The starting design was an antibody Fv set against the hydrogenase maturation factor HypA from the Terrabacteria group. Every structure and outcome here came from a structural model, so the effects are plausible predictions that no experiment has checked.

Target sequence: MHELGIVVHVIDMVEEAARKNGVSKVVRVDLEVGEVSTIVPSYFRDCFEWAKLRTEHMRECELNMIIVAGISYCRDCKKTYRTTEYGKACPVCGGHNTYLVTGRDVMVKDIQAV

Starting design: VH: QVQLQESGPGLVKPSETLSLTCTVSGFSVSNHFLHWVRQAPGKGLEWLGVIFDAGITSYNTPFTSRLTISVDTSKNQFSLKLSSVTAADTAVYYCARLFPSPSPHWGQGTLVTVSS VL: EIVLTQSPDFQSVTPKEKVTITCRASQSVRNNLHWYQQKPDQSPKLLIKHANKLESGIPSRFSGSGSGTDFTLTINSLEAEDAATYYCQQSNFEPLTFGQGTKLEIK

Computed backbone of the complex, before any changes:
């Protein structure tokens, strides 16, 4: 249950922020979800909807998921490319002197609270 | 609020270097893909290139020998230099955040005229 | 390089009519095709993202469809303020490319 573990971590971070700032409730969380994070968005949402009901501040919280593209860079060809199309192999030279620039992480972008 | 604002000389002489700066507010130039696009009068849009931090640049093939894109994180700016300009480089120049980045945003654009 | 070919190049349209603009990609761009509106002396304005997702704040008379190589922008009941040039843009392959544009005018 990979998604549930990440959901719990996100909720813990948001609840801690809510307690430190003395809010009465969290109304929305904006979450950046990397395209190559291996997260299935529909499963993540289901886990979040279940887990939020066990929280102090987030029982009515809306989750907004923003997909961040997987982008890689070839050091030899000096080109960016979509990671989901080519993986570690540069589409120009076929070489593997490449690395992932964006799209791996799941990150809280914004929290809206009252 | 996200804002990108182009600045630089509106007139450049042939054979000289066109130099523009984009001042960014509402987000950091660090960890974002930042683009330059141009549009010749009455023509379509032409992608010039992109930068991600100081070490990742990619230029459209016709411009690889003449174009340099750079970033100054301390000023939250990124810049364009296009060398050896001709009248064909007369255009409105836009700085932008574009797809595949989520939430695209364009500057207002600045006209650069290449003329004697 | 991915060439985006729009059709038509120009169209003069009566208000309240339905307008359809097509964009054909030379290779599949999956759903990474976006539509912009540009009025004279203005920056491009995003209308539709990822083929069919309406951008926040854009009137619901705008819609997009398609995937792969064939895409369509539809304006279901044209308003006078919709007179502009429309561009498709793909973000699947570098270099990023734009269609040649479709100019809409009001009769």
């Amino acid at each position: 249950m990979h998604e549930l573990g990440i959901v719990v971590h996100v909720i813990d971070m948001v609840e801690e922020a809510a307690r430190k700032n003395g809010v009465s409730k969290v109304v929305r969380v904006d979450l950046e979800v990397g395209e190559v994070s291996t997260i299935v968005p529909s499963y993540f949402r289901d886990c979040f909807e279940w887990a939020k009901l066990r929280t102090e501040h987030m029982r009515e919280c809306e989750l907004n998921m923003i997909i961040v593209a997987g982008i890689s860079y070839c050091r030899d060809c000096k080109k960016t490319y979509r990671t989901t199309e080519y993986g570690k192999a540069c589409p120009v030279c076929g070489g593997h002197n490449t690395y992932l620039v964006t799209g791996r992480d799941v990150m809280v972008k914004d929290i809206q609270a009252v | 609020q996200v804002q990108l604002q182009e600045s630089g000389p509106g007139l450049v002489k042939p054979s000289e270097t066109l130099s523009l700066t984009c001042t960014v507010s509402g987000f950091s130039v660090s960890n974002h893909f930042l683009h330059w696009v141009r549009q010749a009068p009455g023509k379509g849009l032409e992608w010039l290139g992109v930068i991600f931090d100081a070490g990742i640049t990619s230029y459209n093939t016709p411009f690889t020998s003449r174009l340099t894109i750079s970033v100054d994180t301390s000023k939250n700016q990124f810049s364009l230099k296009l060398s050896s300009v001709t009248a064909a480089d007369t255009a409105v120049y836009y700085c932008a955040r574009l797809f595949p980045s989520p939430s695209p945003h364009w500057g207002q654009g600045t006209l650069v005229t290449v003329s004697s | 390089e991915i060439v985006l070919t729009q059709s038509p190049d120009f169209q003069s349209v009566t208000p309240k009519e339905k307008v359809t603009i097509t964009c054909r990609a030379s290779q599949s761009v999956r759903n990474n095709l976006h539509w912009y509106q540009q009025k004279p002396d203005q920056s491009p304005k995003l209308l539709i993202k990822h083929a069919n997702k309406l951008e926040s704040g854009i009137p619901s008379r705008f819609s997009g469809s398609g995937s792969g190589t064939d895409f369509t922008l539809t304006i279901n009941s044209l308003e006078a303020e919709d007179a502009a040039t429309y561009y498709c843009q793909q973000s699947n392959f570098e270099p990023l490319t734009f269609g040649q544009g479709t100019k809409l005018e009001i009769k």

Residues are numbered sequentially along each chain, not by an antibody scheme, and "heavy" or "light" marks those of the binder.

The antibody sat mostly on the target's strands. Heavy Phe33 and Phe52 lay against target Val101 and Thr102, with heavy Ile56, Pro100 and Pro102 extending the nonpolar contact. The light chain met a more polar stretch, where light Glu94 hydrogen-bonded to target Thr80, light Asn32 bonded to target Arg82, and light Arg30 formed a salt bridge with target Glu85. This design was our first reference, meaning the best so far, on which each new variant was built and against which it was judged.

## Variant 1: heavy F52Y

We began with heavy F52Y, and predicted affinity decreased sharply. The phenylalanine had rested on target Val101 and Thr102, whereas the tyrosine variant could not be placed reliably. Tyrosine adds only a hydroxyl, so perhaps the site had no room or bonding partner for one. Without a trustworthy pose, a reason like this remains an inference.

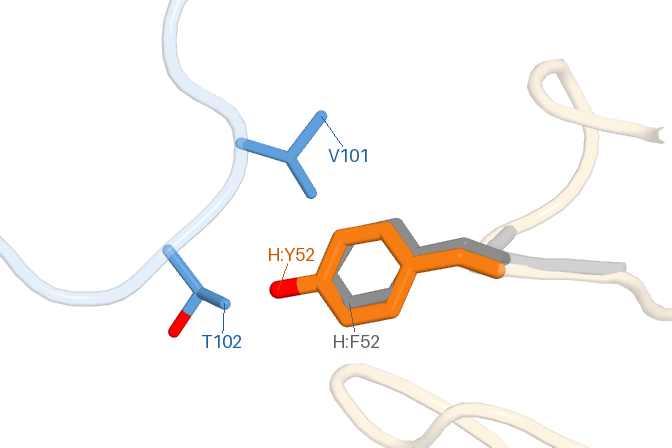
Heavy F52Y beside target Val101 and Thr102, with the old side chain gray, the new one orange and target residues blue. Each close-up shows one of several predicted models, with close polar atoms joined by dashes; the description keeps to bonds found in a majority of the models.

## Variant 2: heavy S58H and P100D

Together, heavy S58H and P100D were predicted to destabilize the complex greatly. The serine had hydrogen-bonded to the backbone of target Lys78, and the proline had leaned on target Ile71 and Arg82. No dependable arrangement emerged afterward. Histidine may have been too bulky, or aspartate too polar beside an isoleucine, but we could not separate the two.

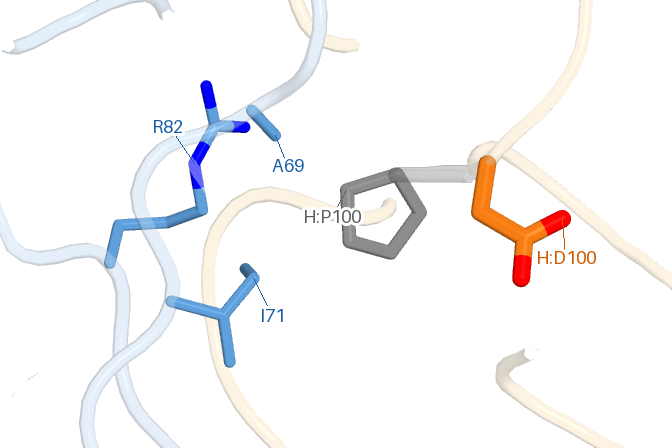
Heavy P100D, overlaid on the earlier pose, with target Ala69, Ile71 and Arg82.

## Variant 3: heavy I56V and light S91Y

Heavy I56V with light S91Y left predicted affinity about the same, so the reference stood. The shorter valine kept target Tyr73 and Val101 but let go of Tyr99. Light Ser91 had grazed target Arg82, and its replacement found no steady partner. Elsewhere, heavy Phe99 gained contact with target Ile71, while heavy Pro100 and light Asn32 lost their hold on target Arg82. Gains and losses may have cancelled.

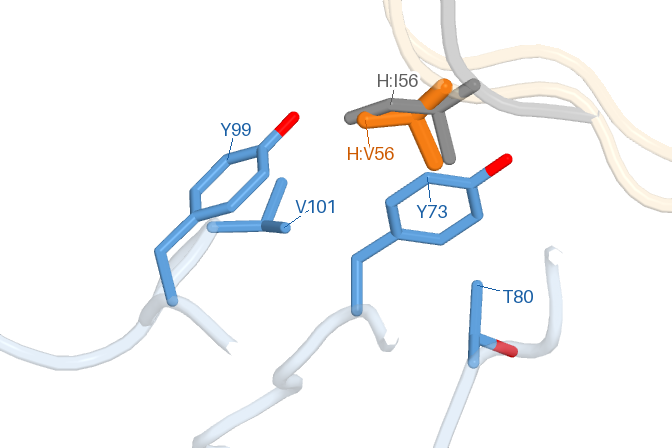
Heavy I56V among target Tyr73, Thr80, Tyr99 and Val101.

## Variant 4: heavy I56V and light R30N

Pairing heavy I56V with light R30N gave a better predicted binder. The valine now touched only target Tyr73, giving up Tyr99 and Val101. Light Arg30 had paired with target Glu85, but it had also sat near the positive charge of target Arg82. Neutral asparagine hydrogen-bonded to that glutamate without the repulsion, which may have been worth more than the salt bridge. Neither mutation was tested alone, and both were carried forward in the new reference.

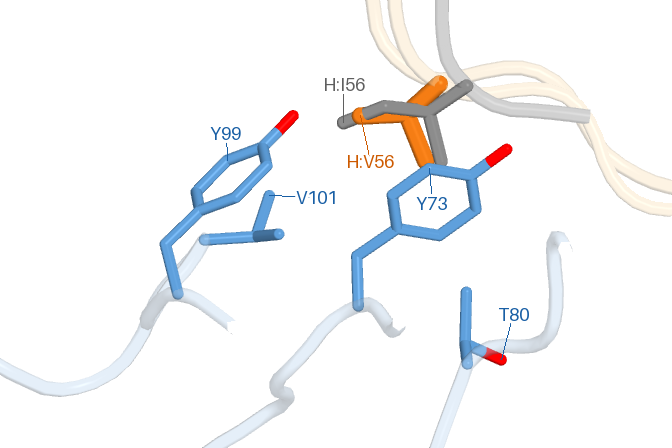
Heavy I56V with target Tyr73, Thr80, Tyr99 and Val101.

## Variant 5: heavy F33N and P102M

Predicted affinity decreased steeply with heavy F33N and P102M. The phenylalanine had covered target Ile71, Val101 and Thr102, and the proline had met target Ile66. The variant had no convincing pose. A small, polar asparagine would probably cover that patch poorly, and methionine could have loosened a loop that proline held rigid.

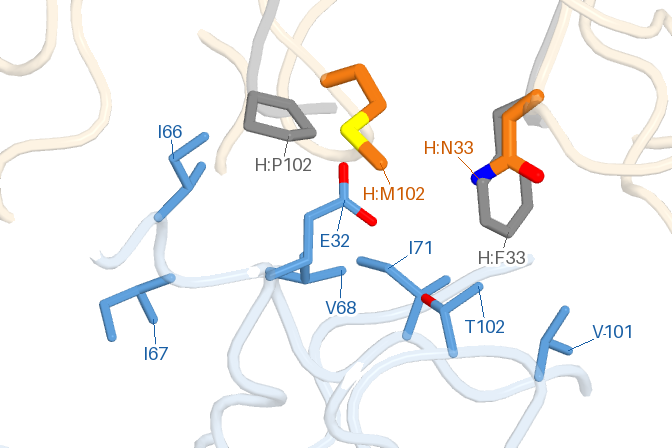
Heavy F33N and P102M, overlaid on the earlier pose, with target residues including Ile66, Ile71, Val101 and Thr102.

## Variant 6: heavy F52I

Heavy F52I, on its own, made a far poorer predicted binder. The ring's contact with target Val101 and Thr102 gave way to an uncertain placement. Since isoleucine is also hydrophobic, greasiness alone seemed insufficient. Taken with the tyrosine result, this suggested a need for a flat ring without a polar tip.

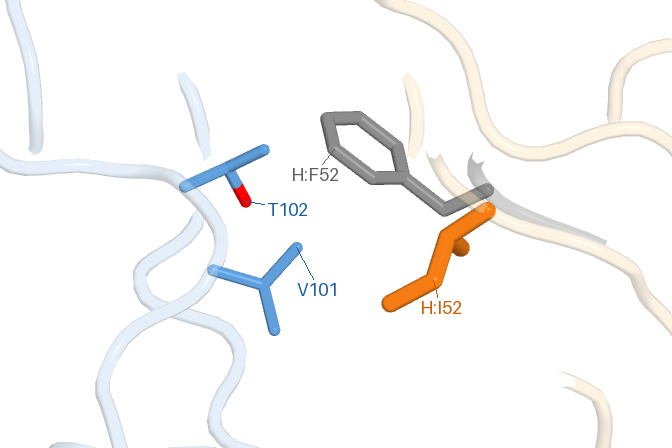
Heavy F52I, overlaid on the earlier pose, beside target Val101 and Thr102.

## Variant 7: heavy F33L

The single mutation heavy F33L was predicted to destabilize the complex severely. The model could no longer settle on how the antibody sat. Leucine is nonpolar, but it probably lacked the breadth with which phenylalanine had spanned target Ile71, Val101 and Thr102.

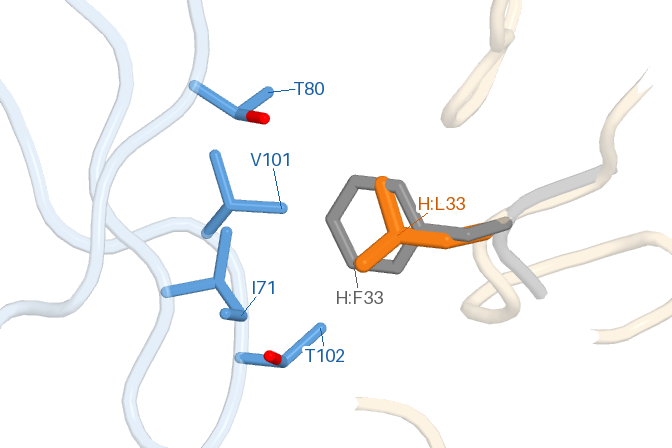
Heavy F33L with target Ile71, Thr80, Val101 and Thr102.

## Variant 8: heavy T57P and light E94L

With heavy T57P and light E94L, we saw a large decrease in predicted affinity. The threonine's backbone had bonded to target Tyr73, while the glutamate had lain along target Lys79 and bonded to Thr80. The new contacts were too uncertain to read. Proline restricts the backbone and removes its amide hydrogen, and leucine's side chain cannot hydrogen-bond, so either could have been responsible.

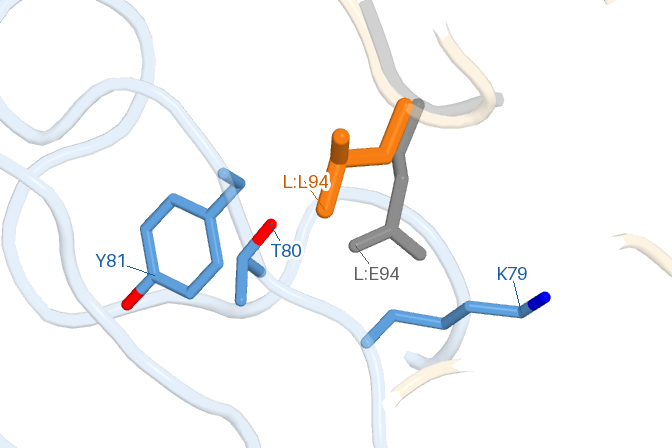
Light E94L, overlaid on the earlier pose, with target Lys79, Thr80 and Tyr81.

## Variant 9: heavy V56W

Heavy V56W produced a much poorer predicted binder. Valine had sat against target Tyr73, but tryptophan left no credible pose. Both isoleucine and valine had been accommodated here, so the large double ring probably exceeded the available space.

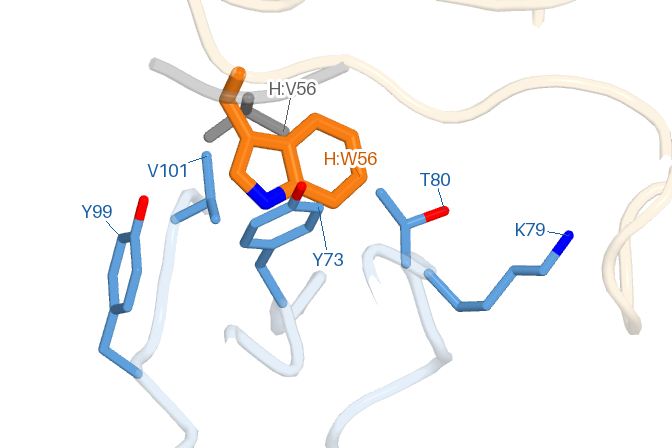
Heavy V56W, overlaid on the earlier pose, with target residues including Tyr73, Tyr99 and Val101.

## Variant 10: heavy P102L and light A51V

Combining heavy P102L with light A51V was predicted to destabilize the complex strongly. The proline had touched target Ile66, the alanine had made no lasting contact, and the variant could not be positioned with confidence. Both variants replacing heavy Pro102 had now fared badly, hinting that its ring mattered, although each carried a second mutation.

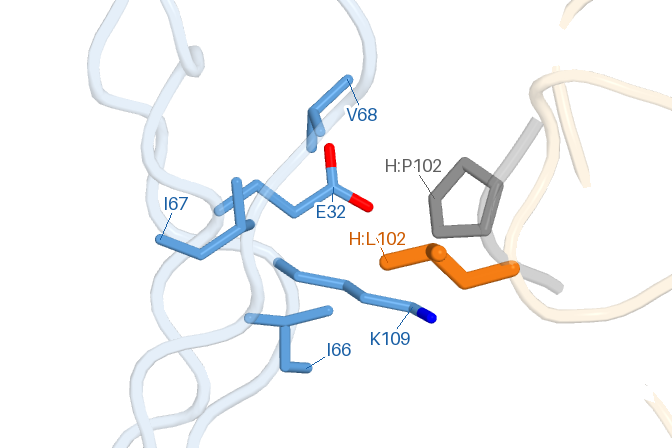
Heavy P102L with target Glu32, Ile66, Ile67, Val68 and Lys109.

## Variant 11: heavy G55Y and light E94Q

When heavy G55Y came with light E94Q, predicted affinity decreased greatly. The glycine had only brushed target Tyr73 and Tyr99, whereas the glutamate had bonded to target Thr80. With no reliable structure for the variant, we could not tell whether the cost lay in crowding the heavy loop, removing a negative charge near target Lys79, or both.

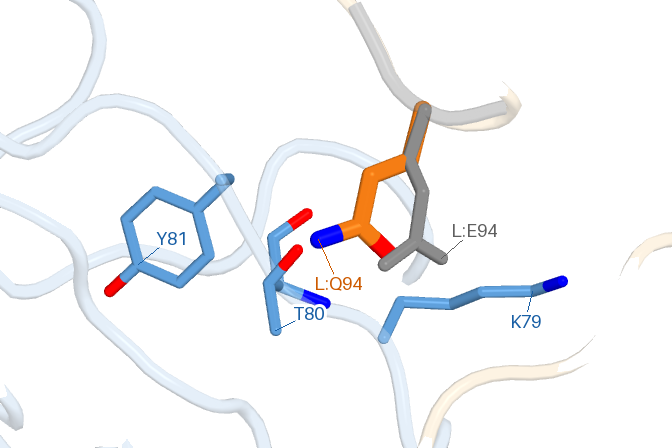
Light E94Q, overlaid on the earlier pose, beside target Lys79, Thr80 and Tyr81.

## Variant 12: heavy F33L and light N92R

The variant carrying heavy F33L and light N92R was a far poorer predicted binder. It gave up the ring over target Ile71, Val101 and Thr102, and its placement was unresolved. The asparagine had made only glancing contact with target Arg82 and Glu85. Heavy F33L had already been very costly alone, so we learned only that the arginine did not rescue it.

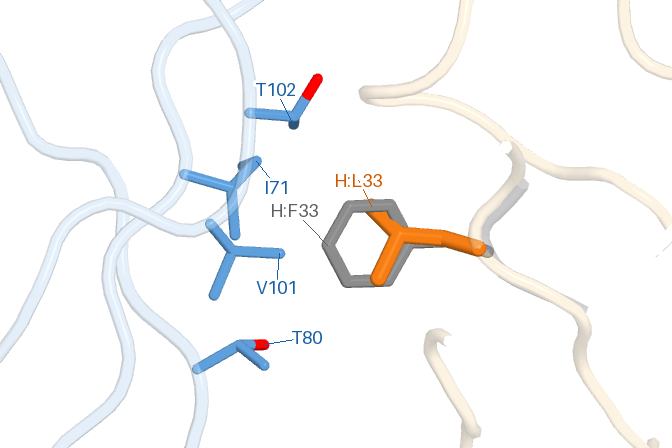
Heavy F33L beside target Ile71, Thr80, Val101 and Thr102.

## Variant 13: heavy G55A

Heavy G55A added a single methyl group, and predicted affinity decreased sharply. Glycine's faint contact with target Tyr73 and Tyr99 did not explain this, and the variant offered no firm pose. Glycine can adopt backbone angles that strain other residues, so the loop may have depended on it for its shape. That would also fit the earlier variant with tyrosine here.

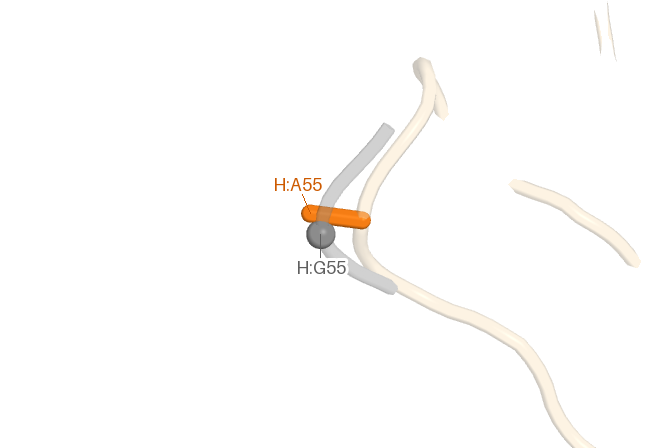
Heavy G55A, with no target residue near enough to be drawn.

## Variant 14: light E94T

After light E94T, predicted affinity was essentially unchanged. Threonine lost glutamate's packing against target Lys79 and Thr80 and its bond to the Thr80 side chain, but it bonded to that residue's backbone, partly through its own. Meanwhile, light Asn30 and Asn32 gained contacts with target Glu85, and light Asn92 formed a backbone bond with target Arg82. These may have offset the losses, and the mutation was not carried forward.

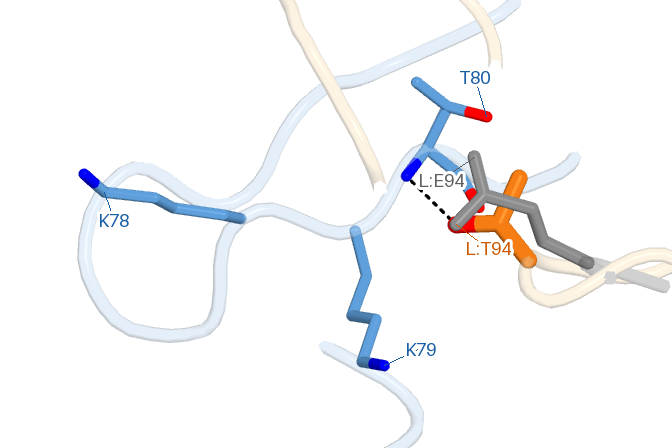
Light E94T with target Lys78, Lys79 and Thr80.

## Variant 15: light E94D

Light E94D was predicted to stabilize the complex, and it joined heavy I56V and light R30N in the reference. Aspartate no longer packed against target Thr80, but it still bonded to that residue's backbone and side chain and lay against target Lys79. Elsewhere, heavy Pro100 parted from target Arg82, and light Phe93 from target Tyr86. The contacts alone therefore did not explain the gain. Possibly the shorter side chain kept the same charge and bonds while giving up less freedom of motion.

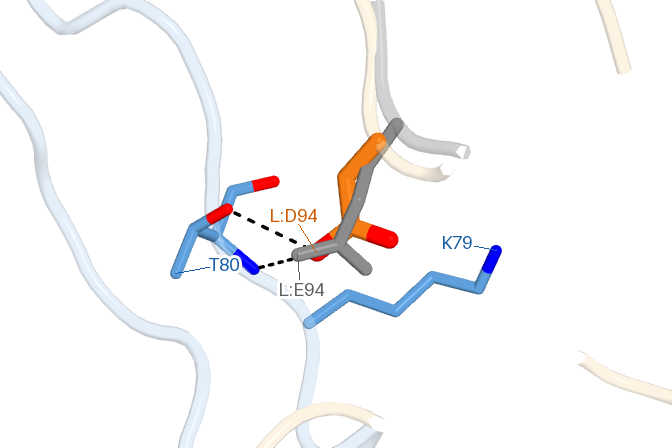
Light E94D beside target Lys79 and Thr80.

## Variant 16: light P95R

Light P95R brought a steep decrease in predicted affinity. The proline had scarcely reached target Lys79, yet its replacement left the pose in doubt. Proline may have braced the loop carrying light Asp94, or arginine may have been repelled by the target's lysine.

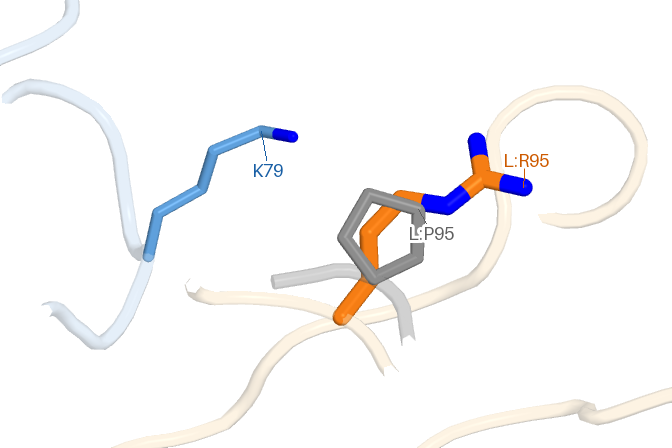
Light P95R, overlaid on the earlier pose, near target Lys79.

## The final design and what the predictions favored

The best design overall was variant 15, carrying heavy I56V, light R30N and light E94D. It was a better predicted binder than the start, with an interface modelled at moderate confidence.

Final design: VH: QVQLQESGPGLVKPSETLSLTCTVSGFSVSNHFLHWVRQAPGKGLEWLGVIFDAGVTSYNTPFTSRLTISVDTSKNQFSLKLSSVTAADTAVYYCARLFPSPSPHWGQGTLVTVSS VL: EIVLTQSPDFQSVTPKEKVTITCRASQSVNNNLHWYQQKPDQSPKLLIKHANKLESGIPSRFSGSGSGTDFTLTINSLEAEDAATYYCQQSNFDPLTFGQGTKLEIK

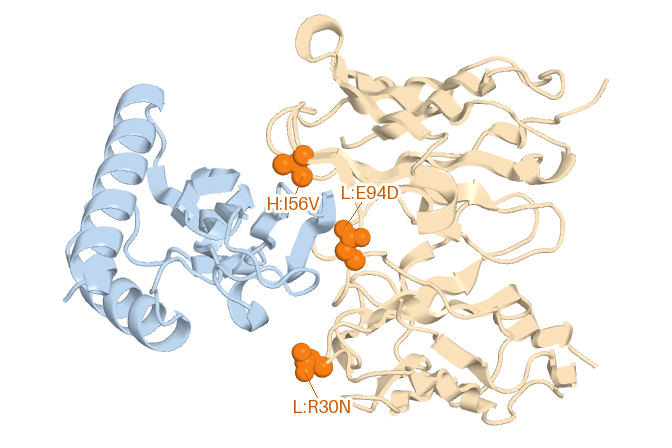
The whole final complex, with the target pale blue, the binder pale orange and side chains that differ from the start as orange spheres.

So what did this target want? On the heavy chain, the predictions favored phenylalanine at positions 33 and 52, covering the patch formed by target Ile71, Val101 and Thr102. They also favored glycine at heavy 55 and a modest branched side chain at heavy 56, against target Tyr73. Heavy Thr57 and Ser58 supplied hydrogen bonds to target Tyr73 and Lys78, and heavy Pro100 and Pro102 met target Ile71 and Ile66. Those four seemed worth keeping, though they were changed only in paired mutations.

On the light chain, the predictions favored polar partners. Aspartate did best of the residues tried at light 94, facing target Lys79 and Thr80, with proline retained at light 95. Light Asn32 and the backbone of light Ser91 held target Arg82 in the final model. Neutral asparagine at light 30 was favored more tentatively, because it arrived with another mutation and its bond to target Glu85 was not among the final contacts.

The predictions argued against replacing either heavy-chain phenylalanine on that patch, even with a close relative, and against adding bulk at heavy 55 or 56. Less firmly, they discouraged positive charge near target Lys79 and Arg82. They also favored caution with loop glycines and prolines, which could be costly to replace even when they hardly met the target.